# Designing a nanobody against a Rap1a immunity protein domain

The target is a Rap1a immunity protein domain-containing protein from Rhodovastum atsumiense, and the sequence here may cover just one domain. Its binding site combines a largely hydrophobic helical surface, an adjoining loop rich in arginine and leucine, and part of the C-terminal tail.

Target sequence: MRRLILSAGVLAAALTGAAQAALTPDTFQIRTAGDLVSLCAPSTSDPNAVAAVHMCQGFLVGAYTVLKTDQEANPRLRLFCTPEPPPSRNDAIAAFITWVNADPSRAALPPVDGVVGYLHQAYPCPVQSSAQTRRK

Starting nanobody (VHH): QVKLQESGGGLVQPGESLTLSCAVSVRFFAYFNYGWYRQAPGKQREMVASISFDGSTNYLDSVKGRFTVSRDNTKNTVKLQMNSLKPEDTAIYYCNARYENDAGTVDYWGQGTQVTVSS

Predicted structure:
Amino acid sequence: MRRLILSAGVLAAALTGAAQAALTPDTFQIRTAGDLVSLCAPSTSDPNAVAAVHMCQGFLVGAYTVLKTDQEANPRLRLFCTPEPPPSRNDAIAAFITWVNADPSRAALPPVDGVVGYLHQAYPCPVQSSAQTRRK
Amino acid sequence: QVKLQESGGGLVQPGESLTLSCAVSVRFFAYFNYGWYRQAPGKQREMVASISFDGSTNYLDSVKGRFTVSRDNTKNTVKLQMNSLKPEDTAIYYCNARYENDAGTVDYWGQGTQVTVSS
């Protein structure tokens, strides 16, 4: 029997179908970062695709606003340091989707933990010099 | 409000084992560093074990090979497995949560749990 698991390339395309899972009323509860990503990148043929994209954008704007306000009130608890100028909203959303999809354990996170996880990795805050010496 | 609650302390004989657990209610548990500290009567509090957000660990020399620290980011718990306990390990054990950035350091402490190893 041949190793025509070039079908594996076809299976890889099928396995990426998680980003195109059908939207259900439960998806709009946004229980996980995976639900959030499904709303941010719905199938264009889904009858709820417009509602999903608007829900995604509203959620992310709201979450980011609260997170930034909390960080400004408590600088020692800052988890991310967004650059100036900040990335465009569309670029940030696209990178967030990519980050969540790169690791199944990220999709299982609570939705705001997923947002913070992306922001923390993409926009790390500087640490005190004593913390830097721990790495070397 | 952040709360750390230790459990699992008690009275044991030398050579026995205990598992300490710390239930942590901190926003974004996964980004904190955690540690176990102990304080014996009349002594200063000392770090026993630490575990960073990336999973790297550090131990007091006198407990290396006997104690193991772990974290569970899904259950928001930190554990200290203590094997081959000695009378010198008798102390109150405290869970600590620490975060550090360019603006400074925050520390949160539990109330502690007593570990007594009979002589």

Numbering runs sequentially along each chain, with no antibody scheme. All structures and binding outcomes here come from computational prediction rather than measurement.

Initially, the nanobody's CDR1 lies on the target's helices, while CDR3 follows the target loop from Pro75 to Leu79 and reaches the tail at Pro126. Each design mutates the baseline, meaning the best nanobody so far, and is compared with it.

## CDR1 on the helices, CDR3 on the loop

The first design combines Y31K with Y108P and underperforms in silico. In the baseline, Tyr31 of CDR1 rests on the target's Leu79, Val116, Gly117 and His120 and hydrogen bonds to the Gly117 backbone, while Tyr108 of CDR3 only grazes target Leu77. The mutant cannot be docked reliably. Lysine may suit that mostly nonpolar surface poorly, or proline may distort the base of CDR3. The starting sequence remains the baseline.

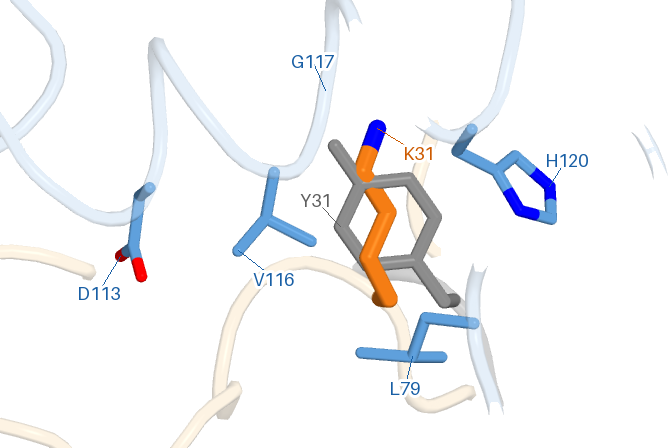
Y31K near target Leu79, Val116, Gly117 and His120, with the old side chain in gray, the new one in orange and target residues in blue. Throughout, dashed lines are the polar contacts of just the one model drawn; the text goes by what most predictions agree on, which may be fewer bonds.

F28R with Y108R is predicted to be strongly deleterious. The nanobody's Phe28 normally nestles among target Leu67, Leu79, Val112, Asp113 and Val116, and the mutant has no dependable binding mode. Burying a charge among those aliphatic side chains is probably costly even with an aspartate nearby. That seems a likelier cause than the peripheral position 108, although the pair cannot be separated.

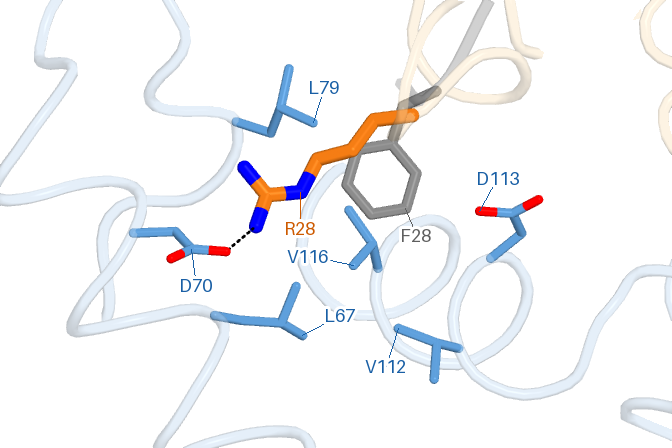
F28R among target Leu67, Asp70, Leu79, Val112, Asp113 and Val116.

In CDR3, N101I plus D102F also underperforms by a wide margin in silico. Asn101 hydrogen bonds to the backbone of target Pro75, Arg76 and Arg78. Asp102 forms a salt bridge with target Arg78 and meets Pro126 through packing and a backbone hydrogen bond. Hydrophobic side chains can supply neither the asparagine's polar bonds nor the aspartate's charge, which plausibly explains why no convincing complex emerges.

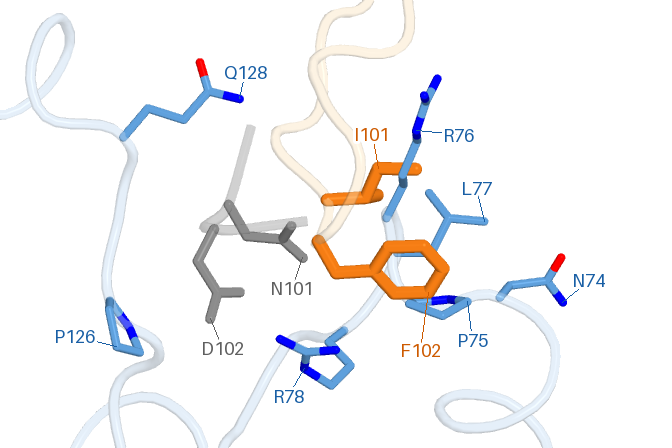
N101I and D102F, overlaid on the baseline pose, near target Pro75, Arg76, Arg78 and Pro126.

## Around target Leu77 and His120

N33P together with V106Y is predicted to be beneficial and becomes the baseline. Position 33 makes no consistent target contact as either residue. Tyr106 lies against target Arg76 and Leu77, as valine did, but offers a broader face.

The surroundings adjust too. The nanobody's Val2 now meets target Leu77, Phe32 meets Leu79 and Glu100 meets Val127. Meanwhile, its Tyr31 loses the Gly117 hydrogen bond and the His120 contact, and its Tyr99 stops packing against Arg78. Proline might stiffen CDR1 and tyrosine might cover the target loop better, but the gain belongs to the pair.

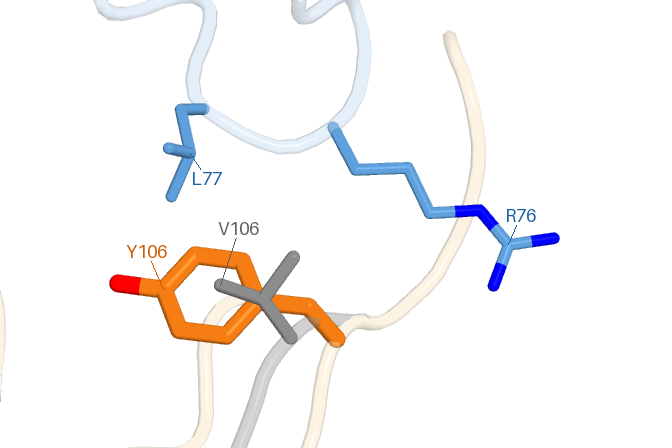
V106Y beside target Arg76 and Leu77.

F53H, alone in CDR2, comes out neutral in the prediction. Phe53 leans on target His120, whereas histidine hardly reaches it, and the nanobody's Tyr31 regains contact there. That compensation may be why the swap makes so little difference. The baseline keeps Phe53.

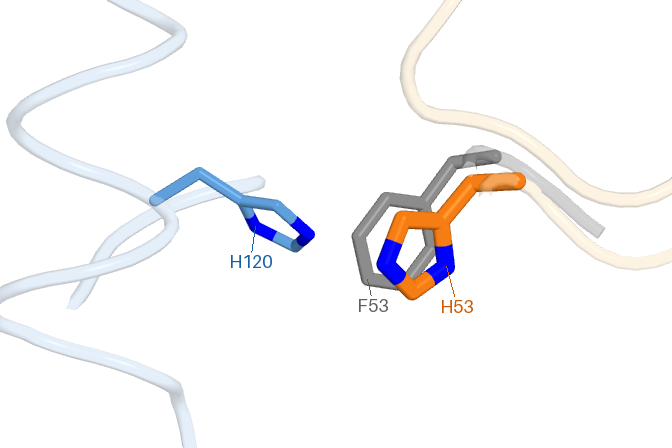
F53H next to target His120.

The design carrying Y99L and Y106V underperforms in silico. Tyr99 hydrogen bonds to the target's Arg78 backbone and packs against Leu79, while Leu99 touches only Leu77. Valine at 106 keeps target Arg76 but lets go of Leu77. The nanobody shifts, also losing the contacts of its Val2 with Leu77 and Glu100 with Val127, and the packing of its Asn101 against Arg76. Leucine's lack of a hydroxyl is a reasonable suspect, though the reversion at 106 may contribute.

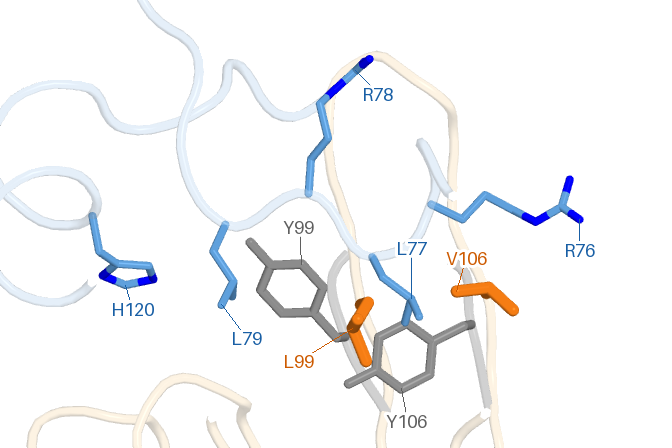
Y99L and Y106V with target Arg76, Leu77, Arg78 and Leu79.

## CDR1 aromatics and the CDR3 tip

Pairing R27Y with F32W is predicted to be highly deleterious. Arg27 makes a salt bridge to target Asp70, and Phe32 sits on target Leu77 and Leu79. Tyrosine removes the charge pairing, and tryptophan may be too bulky for the space beside the leucines. Either could explain why the model finds no trustworthy placement.

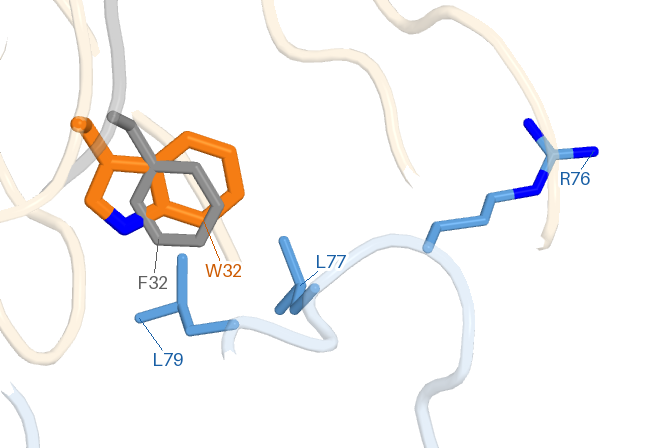
F32W near target Arg76, Leu77 and Leu79.

For Y31N with Y106E, the predicted effect is neutral. Baseline Tyr31 covers target Leu79, Val116 and Gly117 and hydrogen bonds to the Asp113 backbone. Asn31 keeps Leu79 and instead packs against and hydrogen bonds to His120. Glu106 still lies along target Arg76 and Leu77, where a negative charge should be comfortable beside the arginine. The nanobody's Tyr99 recovers its packing with Arg78, while Val2 loses Leu77. Neither position seems to demand a ring, at least in this combination, but the baseline stays unchanged.

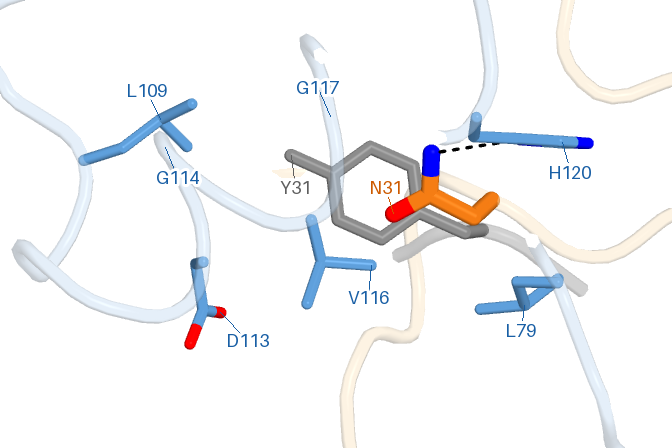
Y31N near target Leu79, Asp113, Val116, Gly117 and His120.

A large drop in silico follows Y31R with D102Y. With no reliable pose, only the original contacts offer clues. Tyrosine at 102 cannot form the salt bridge to target Arg78, and arginine at 31, like lysine earlier, brings a long, positively charged side chain to a mostly nonpolar surface. Either or both could be responsible.

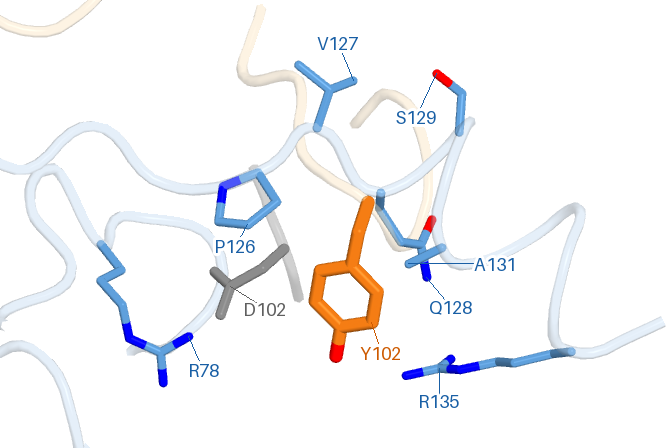
D102Y, overlaid on the baseline pose, near target Arg78, Pro126, Val127 and Gln128.

F28L plus F53Y is predicted to be severely deleterious, although both mutations look conservative. The complex becomes too uncertain to assign contacts. Leucine is hydrophobic but probably cannot fill the space among target Leu67, Leu79, Val112 and Val116 as a flat ring does. Since position 53, beside target His120, already tolerates histidine, suspicion falls mainly on position 28.

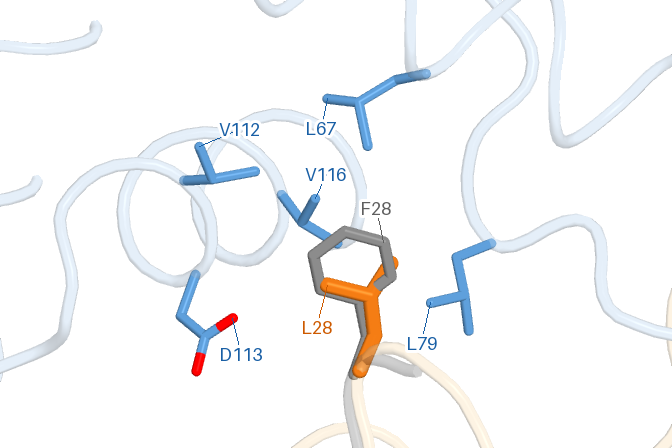
F28L among target Leu67, Leu79, Val112, Asp113 and Val116.

The combination of F28V and G104L underperforms badly in silico, again without a credible docking. Valine leaves even more of the Phe28 site empty. Gly104 merely brushes target Gln128, but leucine there could restrict the turn at the CDR3 tip, so it may share the blame.

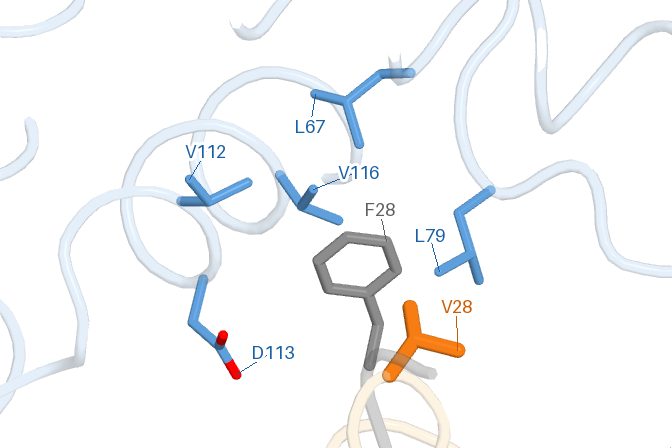
F28V, overlaid on the baseline pose, with target Leu67, Leu79, Val112, Asp113 and Val116.

With F32L and N101S, the prediction is strongly deleterious and the binding mode is unresolved. Position 32 loses the ring that covers target Leu77 and Leu79. Baseline Asn101 bonds to the backbone of target Pro75, Arg76 and Arg78, and also pairs backbone to backbone with Gln128. Serine is polar, but probably too short to reproduce the amide's network.

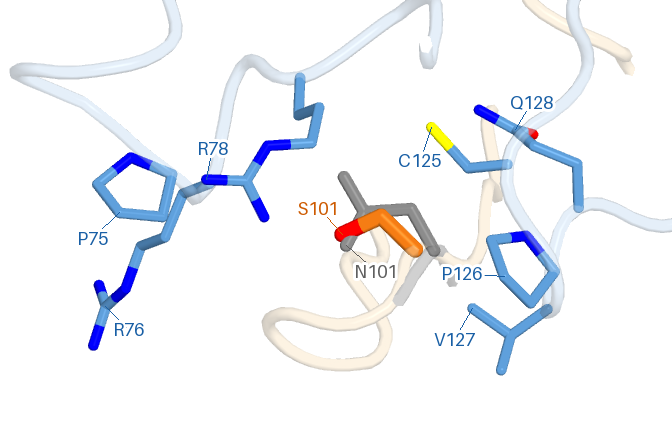
N101S near target Pro75, Arg76, Arg78, Pro126 and Gln128.

F28V returns alongside D102G, and the design underperforms heavily in silico. It removes both the ring against the target helices and the carboxylate that pairs with target Arg78. Glycine could in principle keep the backbone bond to target Pro126, but no well-defined complex is predicted.

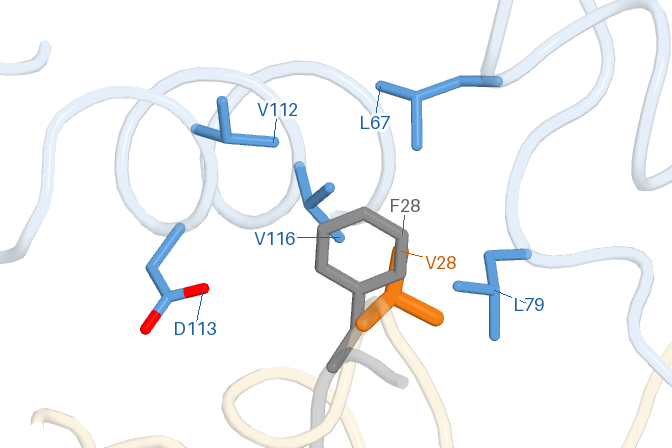
F28V facing target Leu67, Leu79, Val112, Asp113 and Val116.

## Along the Pro75 to Leu79 loop

The single mutation A103V outperforms the baseline in silico and is carried forward. Ala103 touches target Pro75 and Arg76, while Val103 here touches only Pro75. The nanobody's Tyr108 settles onto target Leu77 as Tyr106 leaves it, and its Asn101 no longer packs against Arg76. The gain is attributable to valine, but these contacts do not readily explain it. A snugger fit to the proline ring is one possibility.

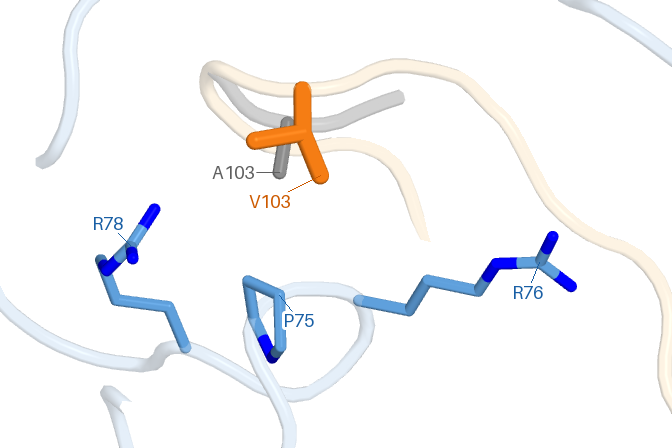
A103V beside target Pro75, Arg76 and Arg78.

Adding F32Y and Y108K is predicted to be beneficial, so both enter the baseline. Tyr32 preserves the packing against target Leu77 and Leu79 and adds a hydrogen bond to the Leu77 backbone. Lys108 makes no lasting target contact, and the nanobody's Tyr106 returns to Leu77. Its Asn101 packs against target Arg76 again, and its Thr105 gains a backbone hydrogen bond to that residue. The hydroxyl at 32 is an attractive explanation, since it adds a bond with little extra bulk, but it is not tested apart from Y108K.

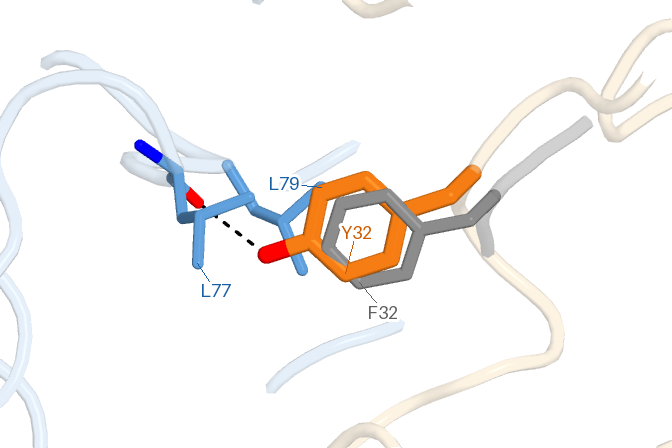
F32Y against target Leu77 and Leu79.

F28M with T105I underperforms by a large margin in silico. This time the contacts can be read. Met28 retains target Leu79 and Val116 but loses Leu67, Val112 and Asp113, although the nanobody's Tyr31 now packs against Asp113. Ile105 keeps the backbone hydrogen bond to target Arg76. The visible damage is therefore at position 28, suggesting that a flexible chain cannot stand in for the ring.

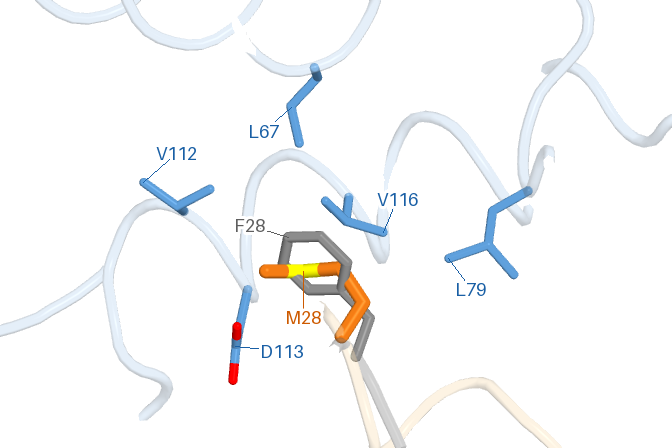
F28M among target Leu67, Leu79, Val112, Asp113 and Val116.

## The whole interface

The best design carries F32Y, N33P, A103V, V106Y and Y108K. It far outperforms the starting nanobody in silico, and its interface is predicted with confidence.

Final sequence: QVKLQESGGGLVQPGESLTLSCAVSVRFFAYYPYGWYRQAPGKQREMVASISFDGSTNYLDSVKGRFTVSRDNTKNTVKLQMNSLKPEDTAIYYCNARYENDVGTYDKWGQGTQVTVSS

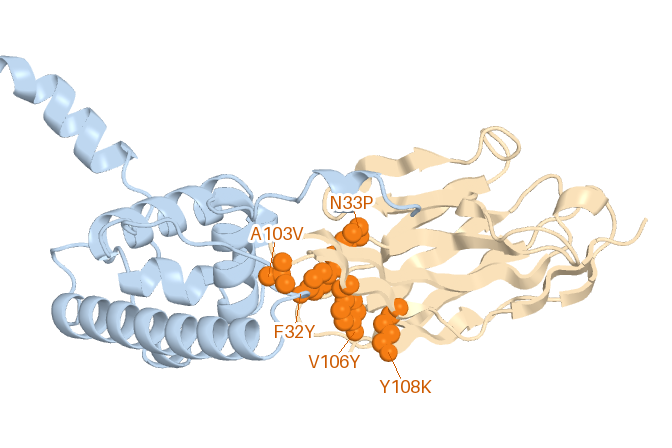
The final complex, with the target in pale blue, the nanobody in pale orange and the side chains that differ from the start as orange spheres.

Against the target helices, the predictions favor phenylalanine at nanobody position 28. Every replacement tried fares far worse, though always alongside a second mutation. Beside it, Arg27 supplies a positive charge for target Asp70.

Along the target loop, they favor side chains that cover the leucines and bond to exposed backbone. Tyr32 and Tyr99 do both, and the Asn101 amide adds further backbone bonds. Asp102 provides the negative charge for target Arg78, and the modestly sized, hydrophobic Val103 sits against Pro75.

There appears to be more freedom at the edges: Asn31 with Glu106 is tolerated, as is His53, and position 108 need not touch the target. The predictions argue against shrinking or charging position 28, removing the amide at 101 or the acid at 102, and dropping Tyr99. Long basic residues at 31 and leucine or tryptophan at 32 also look best avoided, with the caveat that all these warnings come from paired mutations.